Reading a nanobody interface on a Rap1a immunity protein

The surface that the binder covers is mostly helical, with a short stretch of loop at one edge. It mixes aromatic and aliphatic side chains with polar and charged ones. It belongs to a Rap1a immunity protein domain-containing protein from Hyphomicrobiales, and the binder is a nanobody of 117 residues. Nothing here is measured experimentally: the structures and the effects on binding are all computational predictions.

Target sequence: MTRARKLKISSILAGSLVFAIDSTAFADQQFDADKVMKEMDEVQRYTYLAGVIEGLAVARYMKDGKQSAGMNCIYDWFYDDKSTVDTIYAAFRKYGTYPPGSVVDVLAKQKCGE

Starting nanobody: QVQLQESGGGLVEAGGSLRLSCLGSGLASTFHAVGWFRQAPGKEREFVASIYISSGIPNYADSVKGRFTISRDNAKNTVYLQMSSLKPEDTAVYYCAGKRPFKDTVWGQGTQVTVSS

Structure prediction before any mutation:
């Protein structure tokens, strides 16, 4: 029950008598693909995805020993392919309990390899 | 509507250097990538160099690697092409181009670079 979160929850609950005082706070703190789809508007959602894509693209560039081909594939997949955003949203609906960055990472690897 | 304006072209002798600038109001917030293309008389427009605006990571055509350097200054909404060791084959109109999501590429008007023997 207890973690590094400080959301007022912590306390005590150390556990024993399982404190029922604020159990809903734990659910509200989990961030997953369902939250992206249900709680963000279209502008927020696209901006979030662009941030994820920028990170994945640079990470791929570094993993490839600073070779651009994999990075360029990820950028082109997201920014130049009009179907990509809808593909990501469909995956977020299907895998709603997963971290959204992990879902996007899998899709990017399916398109652009490892 | 963001417009791109090139500057810095001119006449230079072989072995010389020029720096091209591409300025656009809102360039750094509008485009994810900005680059340079060139077109010599009677030829197709060809890729020269590009830079991803957020990361600053460049791409170069093989014909210019080691001679040209692309850079950006996001605070000034400007992308630069430093051209060194210029050859007569580099003679062309140089165009700045900006890529943005789901819309056509934005092109500048072009600046002439002429490299004399």
């Amino acid at each position: 029950m207890t973690r590094a979160r400080k959301l007022k929850i912590s306390s005590i609950l150390a556990g024993s008598l399982v404190f029922a005082i604020d159990s809903t706070a734990f659910a509200d703190q989990q961030f997953d693909a369902d939250k992206v789809m249900k709680e963000m508007d279209e502008v927020q959602r696209y901006t979030y995805l662009a941030g994820v894509i920028e990170g994945l693209a640079v990470a791929r560039y570094m993993k490839d020993g600073k070779q651009s081909a994999g990075m360029n594939c990820i950028y082109d997949w997201f920014y130049d392919d009009k179907s990509t955003v809808d593909t990501i949203y469909a995956a977020f609906r299907k895998y709603g309990t997963y971290p959204p960055g992990s879902v996007v990472d899998v899709l990017a690897k399916q398109k652009c390899g490892e | 509507q963001v417009q791109l304006q090139e500057s810095g072209g001119g006449l230079v002798e072989a072995g010389g250097s020029l720096r091209l600038s591409c300025l656009g109001s809102g360039l750094a917030s509008t485009f994810h990538a900005v680059g340079w293309f060139r077109q010599a008389p009677g030829k197709e427009r060809e890729f020269v160099a590009s830079i991803y605006i957020s990361s600053g990571i460049p791409n170069y055509a093989d014909s210019v690697k080691g001679r040209f350097t692309i850079s950006r200054d996001n605070a000034k909404n400007t992308v630069y092409l430093q051209m060194s060791s210029l050859k007569p084959e580099d003679t062309a109109v140089y165009y700045c181009a900006g890529k943005r999501p789901f819309k056509d590429t934005v092109w500048g008007q072009g600046t002439q670079v002429t490299v004399s023997s």

Numbering runs sequentially along each chain, not by an antibody scheme. At the start, His32 in CDR1 rests against the target's Tyr79. In CDR2, Tyr52 and Ile57 lie against helical side chains, while Asn59 hydrogen bonds to the target's Ser68 and Asn72. In CDR3, Lys99 forms a salt bridge with the target's Asp80, Pro101 meets its Tyr79, and Phe102 meets its Tyr46 and Lys82. Each step alters the nanobody and is compared with the baseline, the best design up to that point.

Step 1 is Ile57Lys, in CDR2, and predicted affinity is much lower. The isoleucine sits against the target's Val58, Tyr61 and Met71, whereas the lysine variant cannot be placed reliably. The likely reason is that a charged group gives up water here and finds little in return on a nonpolar patch.

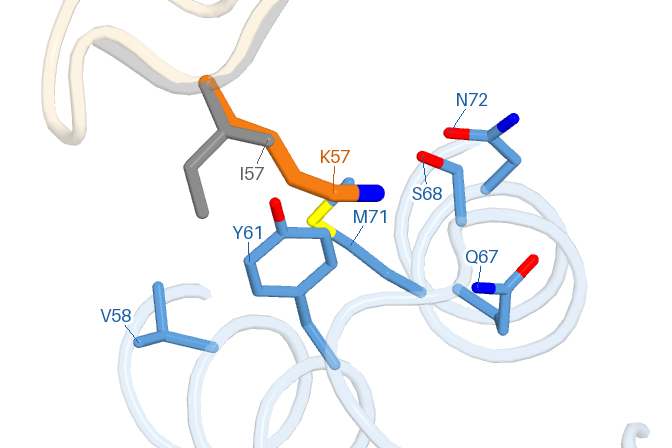
Ile57Lys overlaid on the baseline pose near the target's Val58, Tyr61 and Met71, with the old side chain gray, the new one orange and target residues blue. Here and below, any dashes link polar atoms that lie close in one sampled model; only those that persist from model to model count as bonds in the text.

Step 2, Ser55Ile in the same loop, is expected to hurt badly. The serine only grazes the target's Val58 and Tyr75, and with isoleucine no dependable complex emerges. Such light contacts explain little, though the site may lack room for a branched side chain.

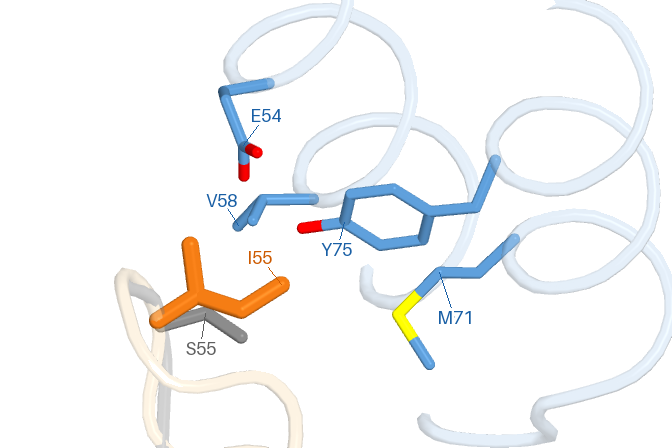
Ser55Ile overlaid on the baseline pose near the target's Val58 and Tyr75.

In step 3, Ser54Ile is favored by the calculation. The serine hardly reaches the target's Glu54, but isoleucine settles against it, and the nanobody's neighboring Ser55 gains a hydrogen bond to the target's Tyr75. Glutamate has a short hydrocarbon stem, which plausibly offers the isoleucine a nonpolar surface. Ile54 enters the baseline.

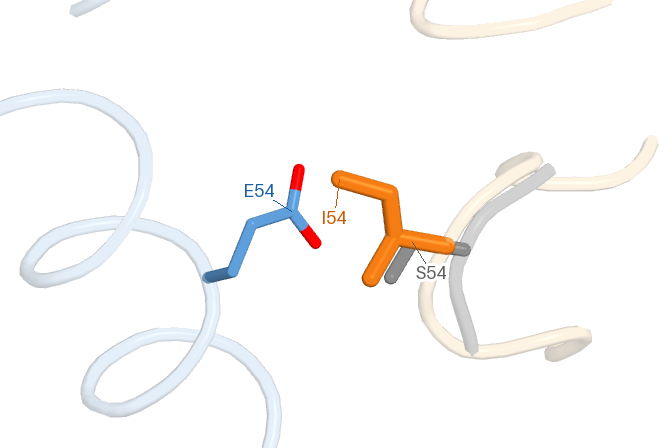
Ser54Ile beside the target's Glu54.

With His32Met in CDR1, step 4, the modelled interaction gets far weaker. Histidine holds a flat ring against the target's Tyr79, and the methionine variant has no trustworthy binding geometry. A flexible chain may be a poor stand-in for that ring.

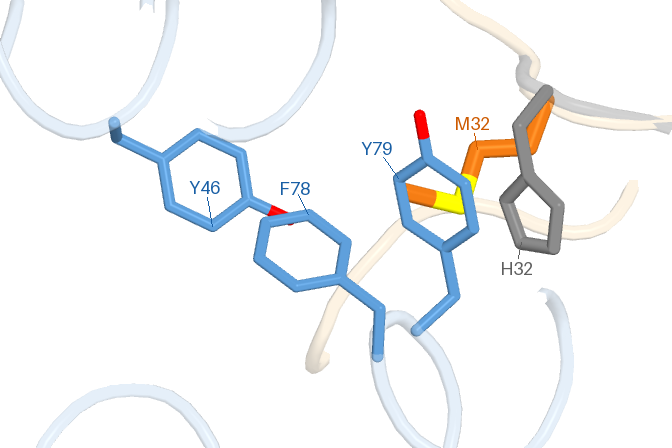
His32Met overlaid on the baseline pose near the target's Tyr46, Phe78 and Tyr79.

Step 5 tries Asn59His in CDR2, which is predicted to be strongly deleterious. In this baseline the asparagine hydrogen bonds to the target's Ser68; with histidine, the model cannot settle on a complex. Both side chains can hydrogen bond, so the trouble is probably the ring's size or the placement of its nitrogens.

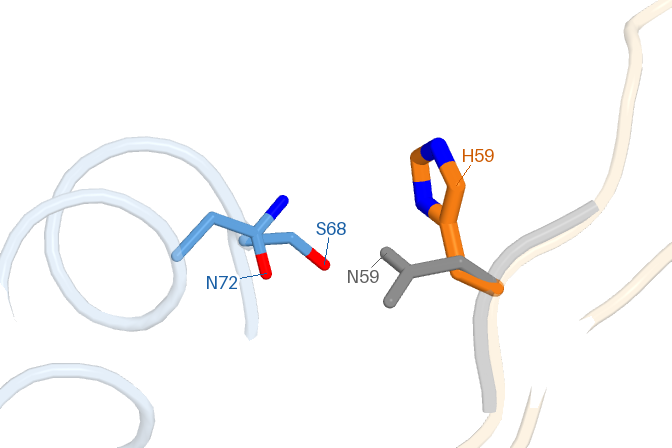
Asn59His overlaid on the baseline pose near the target's Ser68 and Asn72.

His32Ser, step 6, gives a much lower predicted affinity. Serine is polar but short, with little surface to offer the target's Tyr79, and the variant's placement is uncertain. Together with the methionine result, this suggests that the ring matters.

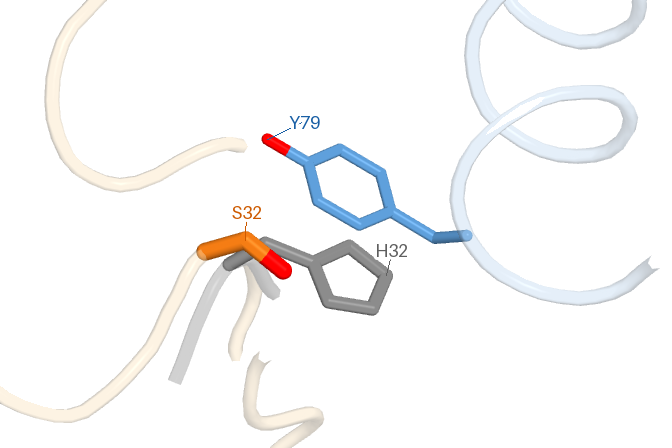
His32Ser beside the target's Tyr79.

Step 7 is His32Tyr, and it is expected to help. Tyrosine preserves the contact with the target's Tyr79 and adds a hydrogen bond to its Asp80. In CDR3, Phe102 now touches the target's Tyr79 and Asp81 and forms a backbone-to-backbone hydrogen bond with Tyr79. The larger ring may therefore help both directly and by seating the adjacent loop. Tyr32 is kept.

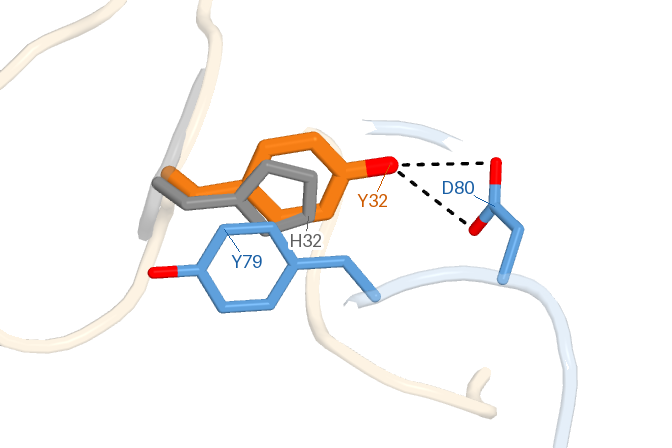
His32Tyr with the target's Tyr79 and Asp80.

Step 8 applies Ser55Ile to the updated baseline, where it is heavily disfavored by the calculation. Isoleucine touches the target's Tyr75 but cannot make the serine's hydrogen bond. The nanobody's Ile54 also loses the target's Glu54, Ile57 loses Val58, and Phe102 loses its backbone bond to Tyr79, although Asn59 regains a bond to Asn72. Since this substitution also fares badly before Ser55 has a hydrogen bond, bulk that displaces the loop is the more consistent explanation.

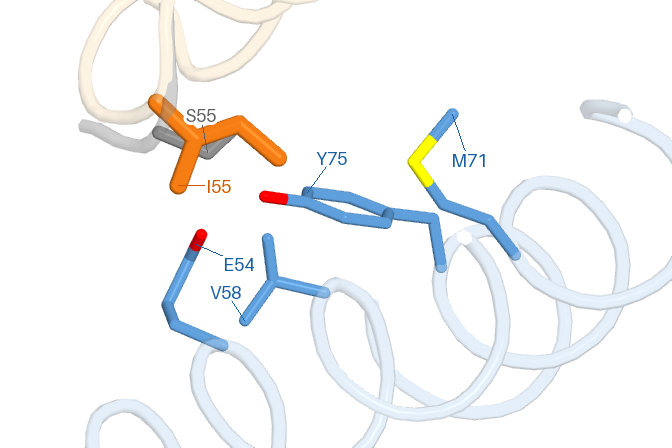
Ser55Ile among the target's Glu54, Val58, Met71 and Tyr75.

Step 9 combines Tyr32Phe and Tyr52Phe, and the modelled interaction becomes much weaker. In the baseline, Tyr32 hydrogen bonds to the target's Asp80, while Tyr52 bonds to Asn72 and lies against Met71 and Tyr75. The variant keeps both rings, lacks both hydroxyls and yields no reliable complex. This step cannot apportion the loss between the two substitutions.

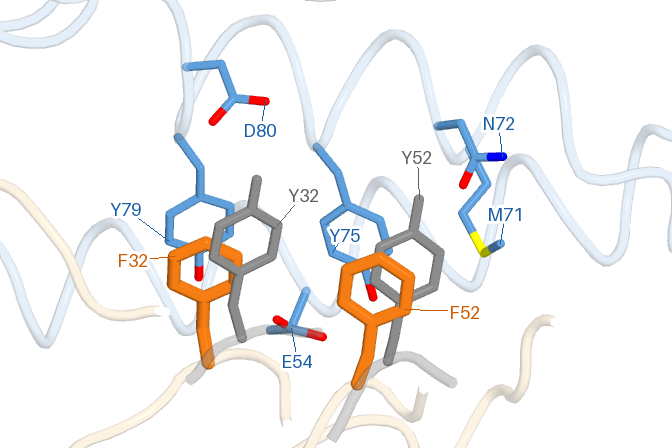
Tyr32Phe and Tyr52Phe near the target's Met71, Asn72, Tyr75, Tyr79 and Asp80.

Tyr52Arg, in step 10, is predicted to be highly deleterious, and the way the variant sits is unresolved. Arginine can donate hydrogen bonds, but a long, charged chain presumably cannot replace a ring lying against the target's Met71 and Tyr75.

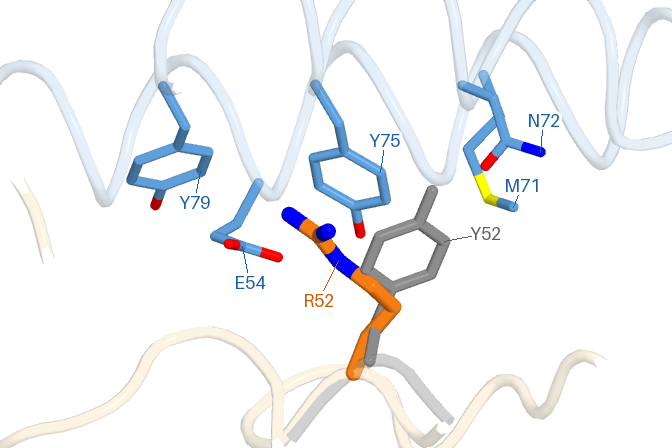
Tyr52Arg near the target's Met71, Asn72 and Tyr75.

For step 11, Ile57Arg, predicted affinity is far lower. The isoleucine's fit against the target's Val58, Tyr61 and Met71 gives way to an uncertain arrangement. As with lysine, a long cationic side chain seems ill suited to this patch.

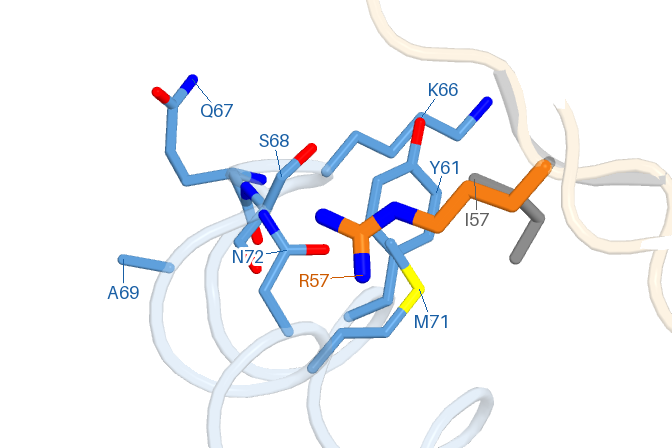
Ile57Arg overlaid on the baseline pose near the target's Tyr61, Ser68 and Met71.

Step 12, Tyr52Asn, is expected to hurt greatly, and no convincing complex results. Asparagine retains hydrogen-bonding groups, but it is probably too short to reach the target's Asn72 as tyrosine does, and too small to cover Met71 and Tyr75.

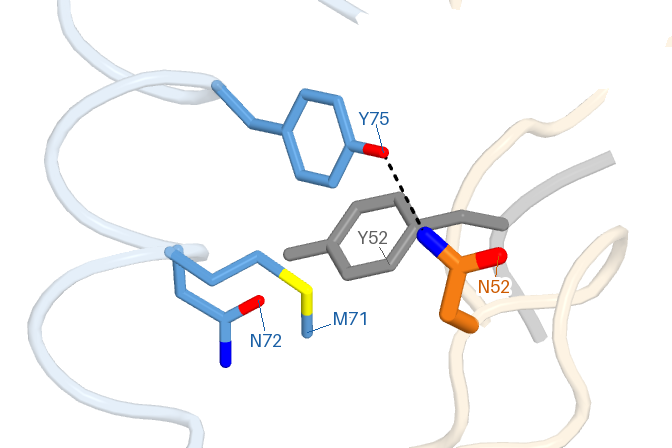
Tyr52Asn near the target's Met71, Asn72 and Tyr75.

In step 13, Phe102Leu in CDR3 makes the modelled interaction stronger. Leucine keeps the backbone hydrogen bond to the target's Tyr79 and the contacts with Asp80, Asp81 and Lys82. It gives up phenylalanine's packing against Tyr79, and the nanobody's Tyr32 loses its bond to Asp80. These losses do not explain the gain, though a smaller side chain may fit the target's loop more easily. Leu102 joins the baseline.

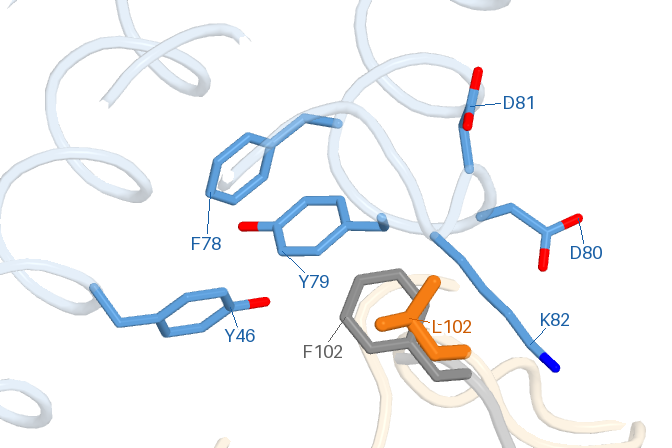
Phe102Leu with the target's Tyr79, Asp80, Asp81 and Lys82.

Step 14 tests Tyr52Phe alone, and it is disfavored by the calculation. The ring still meets the target's Met71 and Tyr75, but the hydrogen bond to Asn72 becomes a simple contact. The nanobody's Asn59 picks up a bond to Asn72, apparently without making up the difference. The penalty is milder than for arginine or asparagine, which suggests that the ring does much of the work and the hydroxyl adds to it.

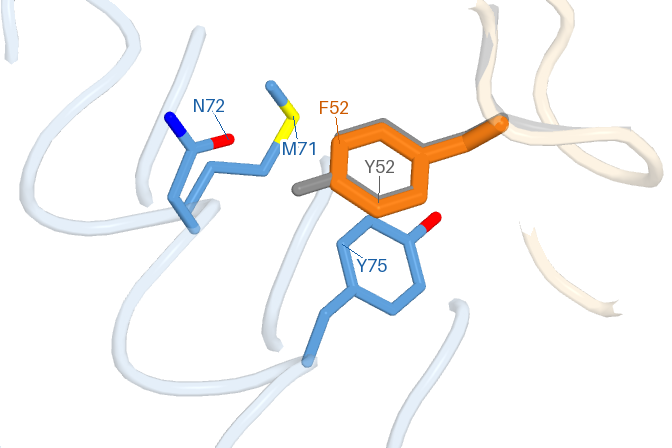
Tyr52Phe with the target's Met71, Asn72 and Tyr75.

Step 15 pairs Ile54Val with Ile57Leu, and together they are predicted to be beneficial. Valine still touches the target's Glu54, leucine still covers Val58, Tyr61 and Met71, and the nanobody's Asn59 gains a hydrogen bond to Asn72. Both positions stay aliphatic, so a subtle adjustment of shape is the likely cause, but neither substitution can be credited alone. Both are carried forward.

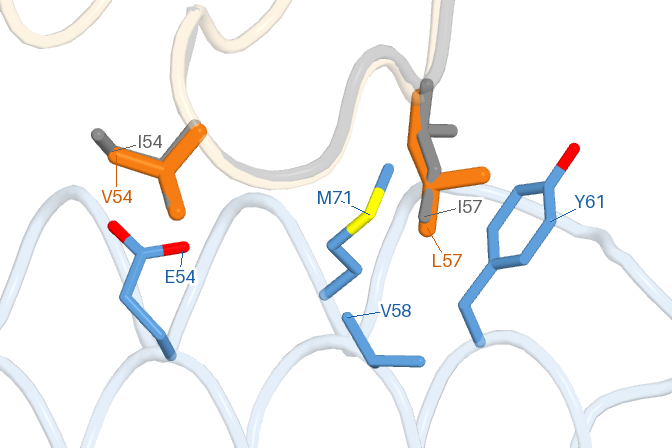
Ile54Val and Ile57Leu with the target's Glu54, Val58, Tyr61 and Met71.

Step 16 returns to Tyr52Asn, and predicted affinity is again much lower. Tyrosine contacts the target's Met71, Asn72 and Tyr75, while the asparagine variant has no dependable placement. The changes nearby do not seem to reduce the need for a ring.

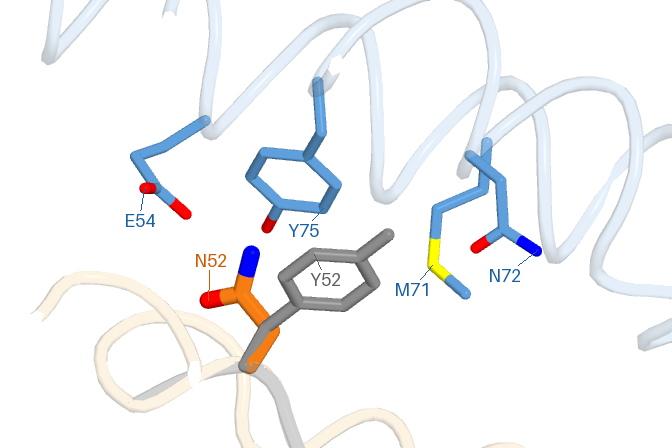
Tyr52Asn overlaid on the baseline pose near the target's Met71, Asn72 and Tyr75.

With Leu57Asn in step 17, the modelled interaction weakens sharply. Leucine lies against the target's Val58, Tyr61 and Met71, and asparagine leaves the binding geometry undetermined. Because asparagine is uncharged and roughly leucine's shape, polarity itself appears to be what this patch tolerates poorly.

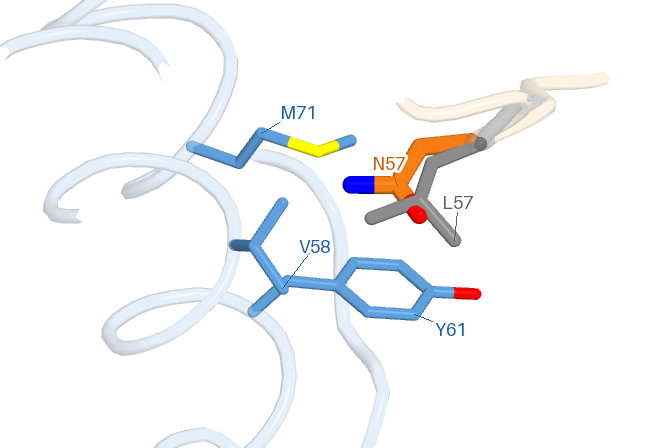
Leu57Asn overlaid on the baseline pose near the target's Val58, Tyr61 and Met71.

The best design overall is the baseline from step 15, which differs from the start by His32Tyr, Ser54Val, Ile57Leu and Phe102Leu. Its predicted affinity is far higher than that of the starting nanobody, and its interface is modelled with confidence.

Final nanobody: QVQLQESGGGLVEAGGSLRLSCLGSGLASTFYAVGWFRQAPGKEREFVASIYIVSGLPNYADSVKGRFTISRDNAKNTVYLQMSSLKPEDTAVYYCAGKRPLKDTVWGQGTQVTVSS

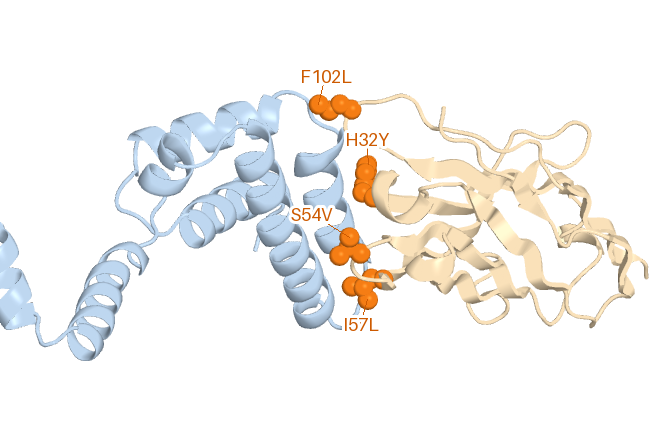
The whole final complex, with the target pale blue, the nanobody pale orange and the side chains that differ from the start as orange spheres.

On this target, the predictions favor a CDR2 that matches the helical surface closely. Nanobody position 52 prefers tyrosine, with its ring against the target's Met71 and Tyr75 and its hydroxyl bonded to Asn72. Position 57 prefers leucine or isoleucine over the target's Val58, Tyr61 and Met71, and position 54 a branched aliphatic residue against Glu54. Compact polar residues suit the remaining CDR2 contacts: Ser55 for the target's Tyr75, and Asn59 for its Ser68 and Asn72.

Around the target's Tyr79, the predictions favor a ring at nanobody position 32, with tyrosine the best of those tried, alongside the untested Pro101. At 102 they favor leucine, which bonds through its backbone to Tyr79 and lies along the target's Asp80, Asp81 and Lys82. They argue against charged or polar side chains at 57, giving up the ring at 32 or 52, dropping the hydroxyl at 52, and adding bulk at 55 or 59.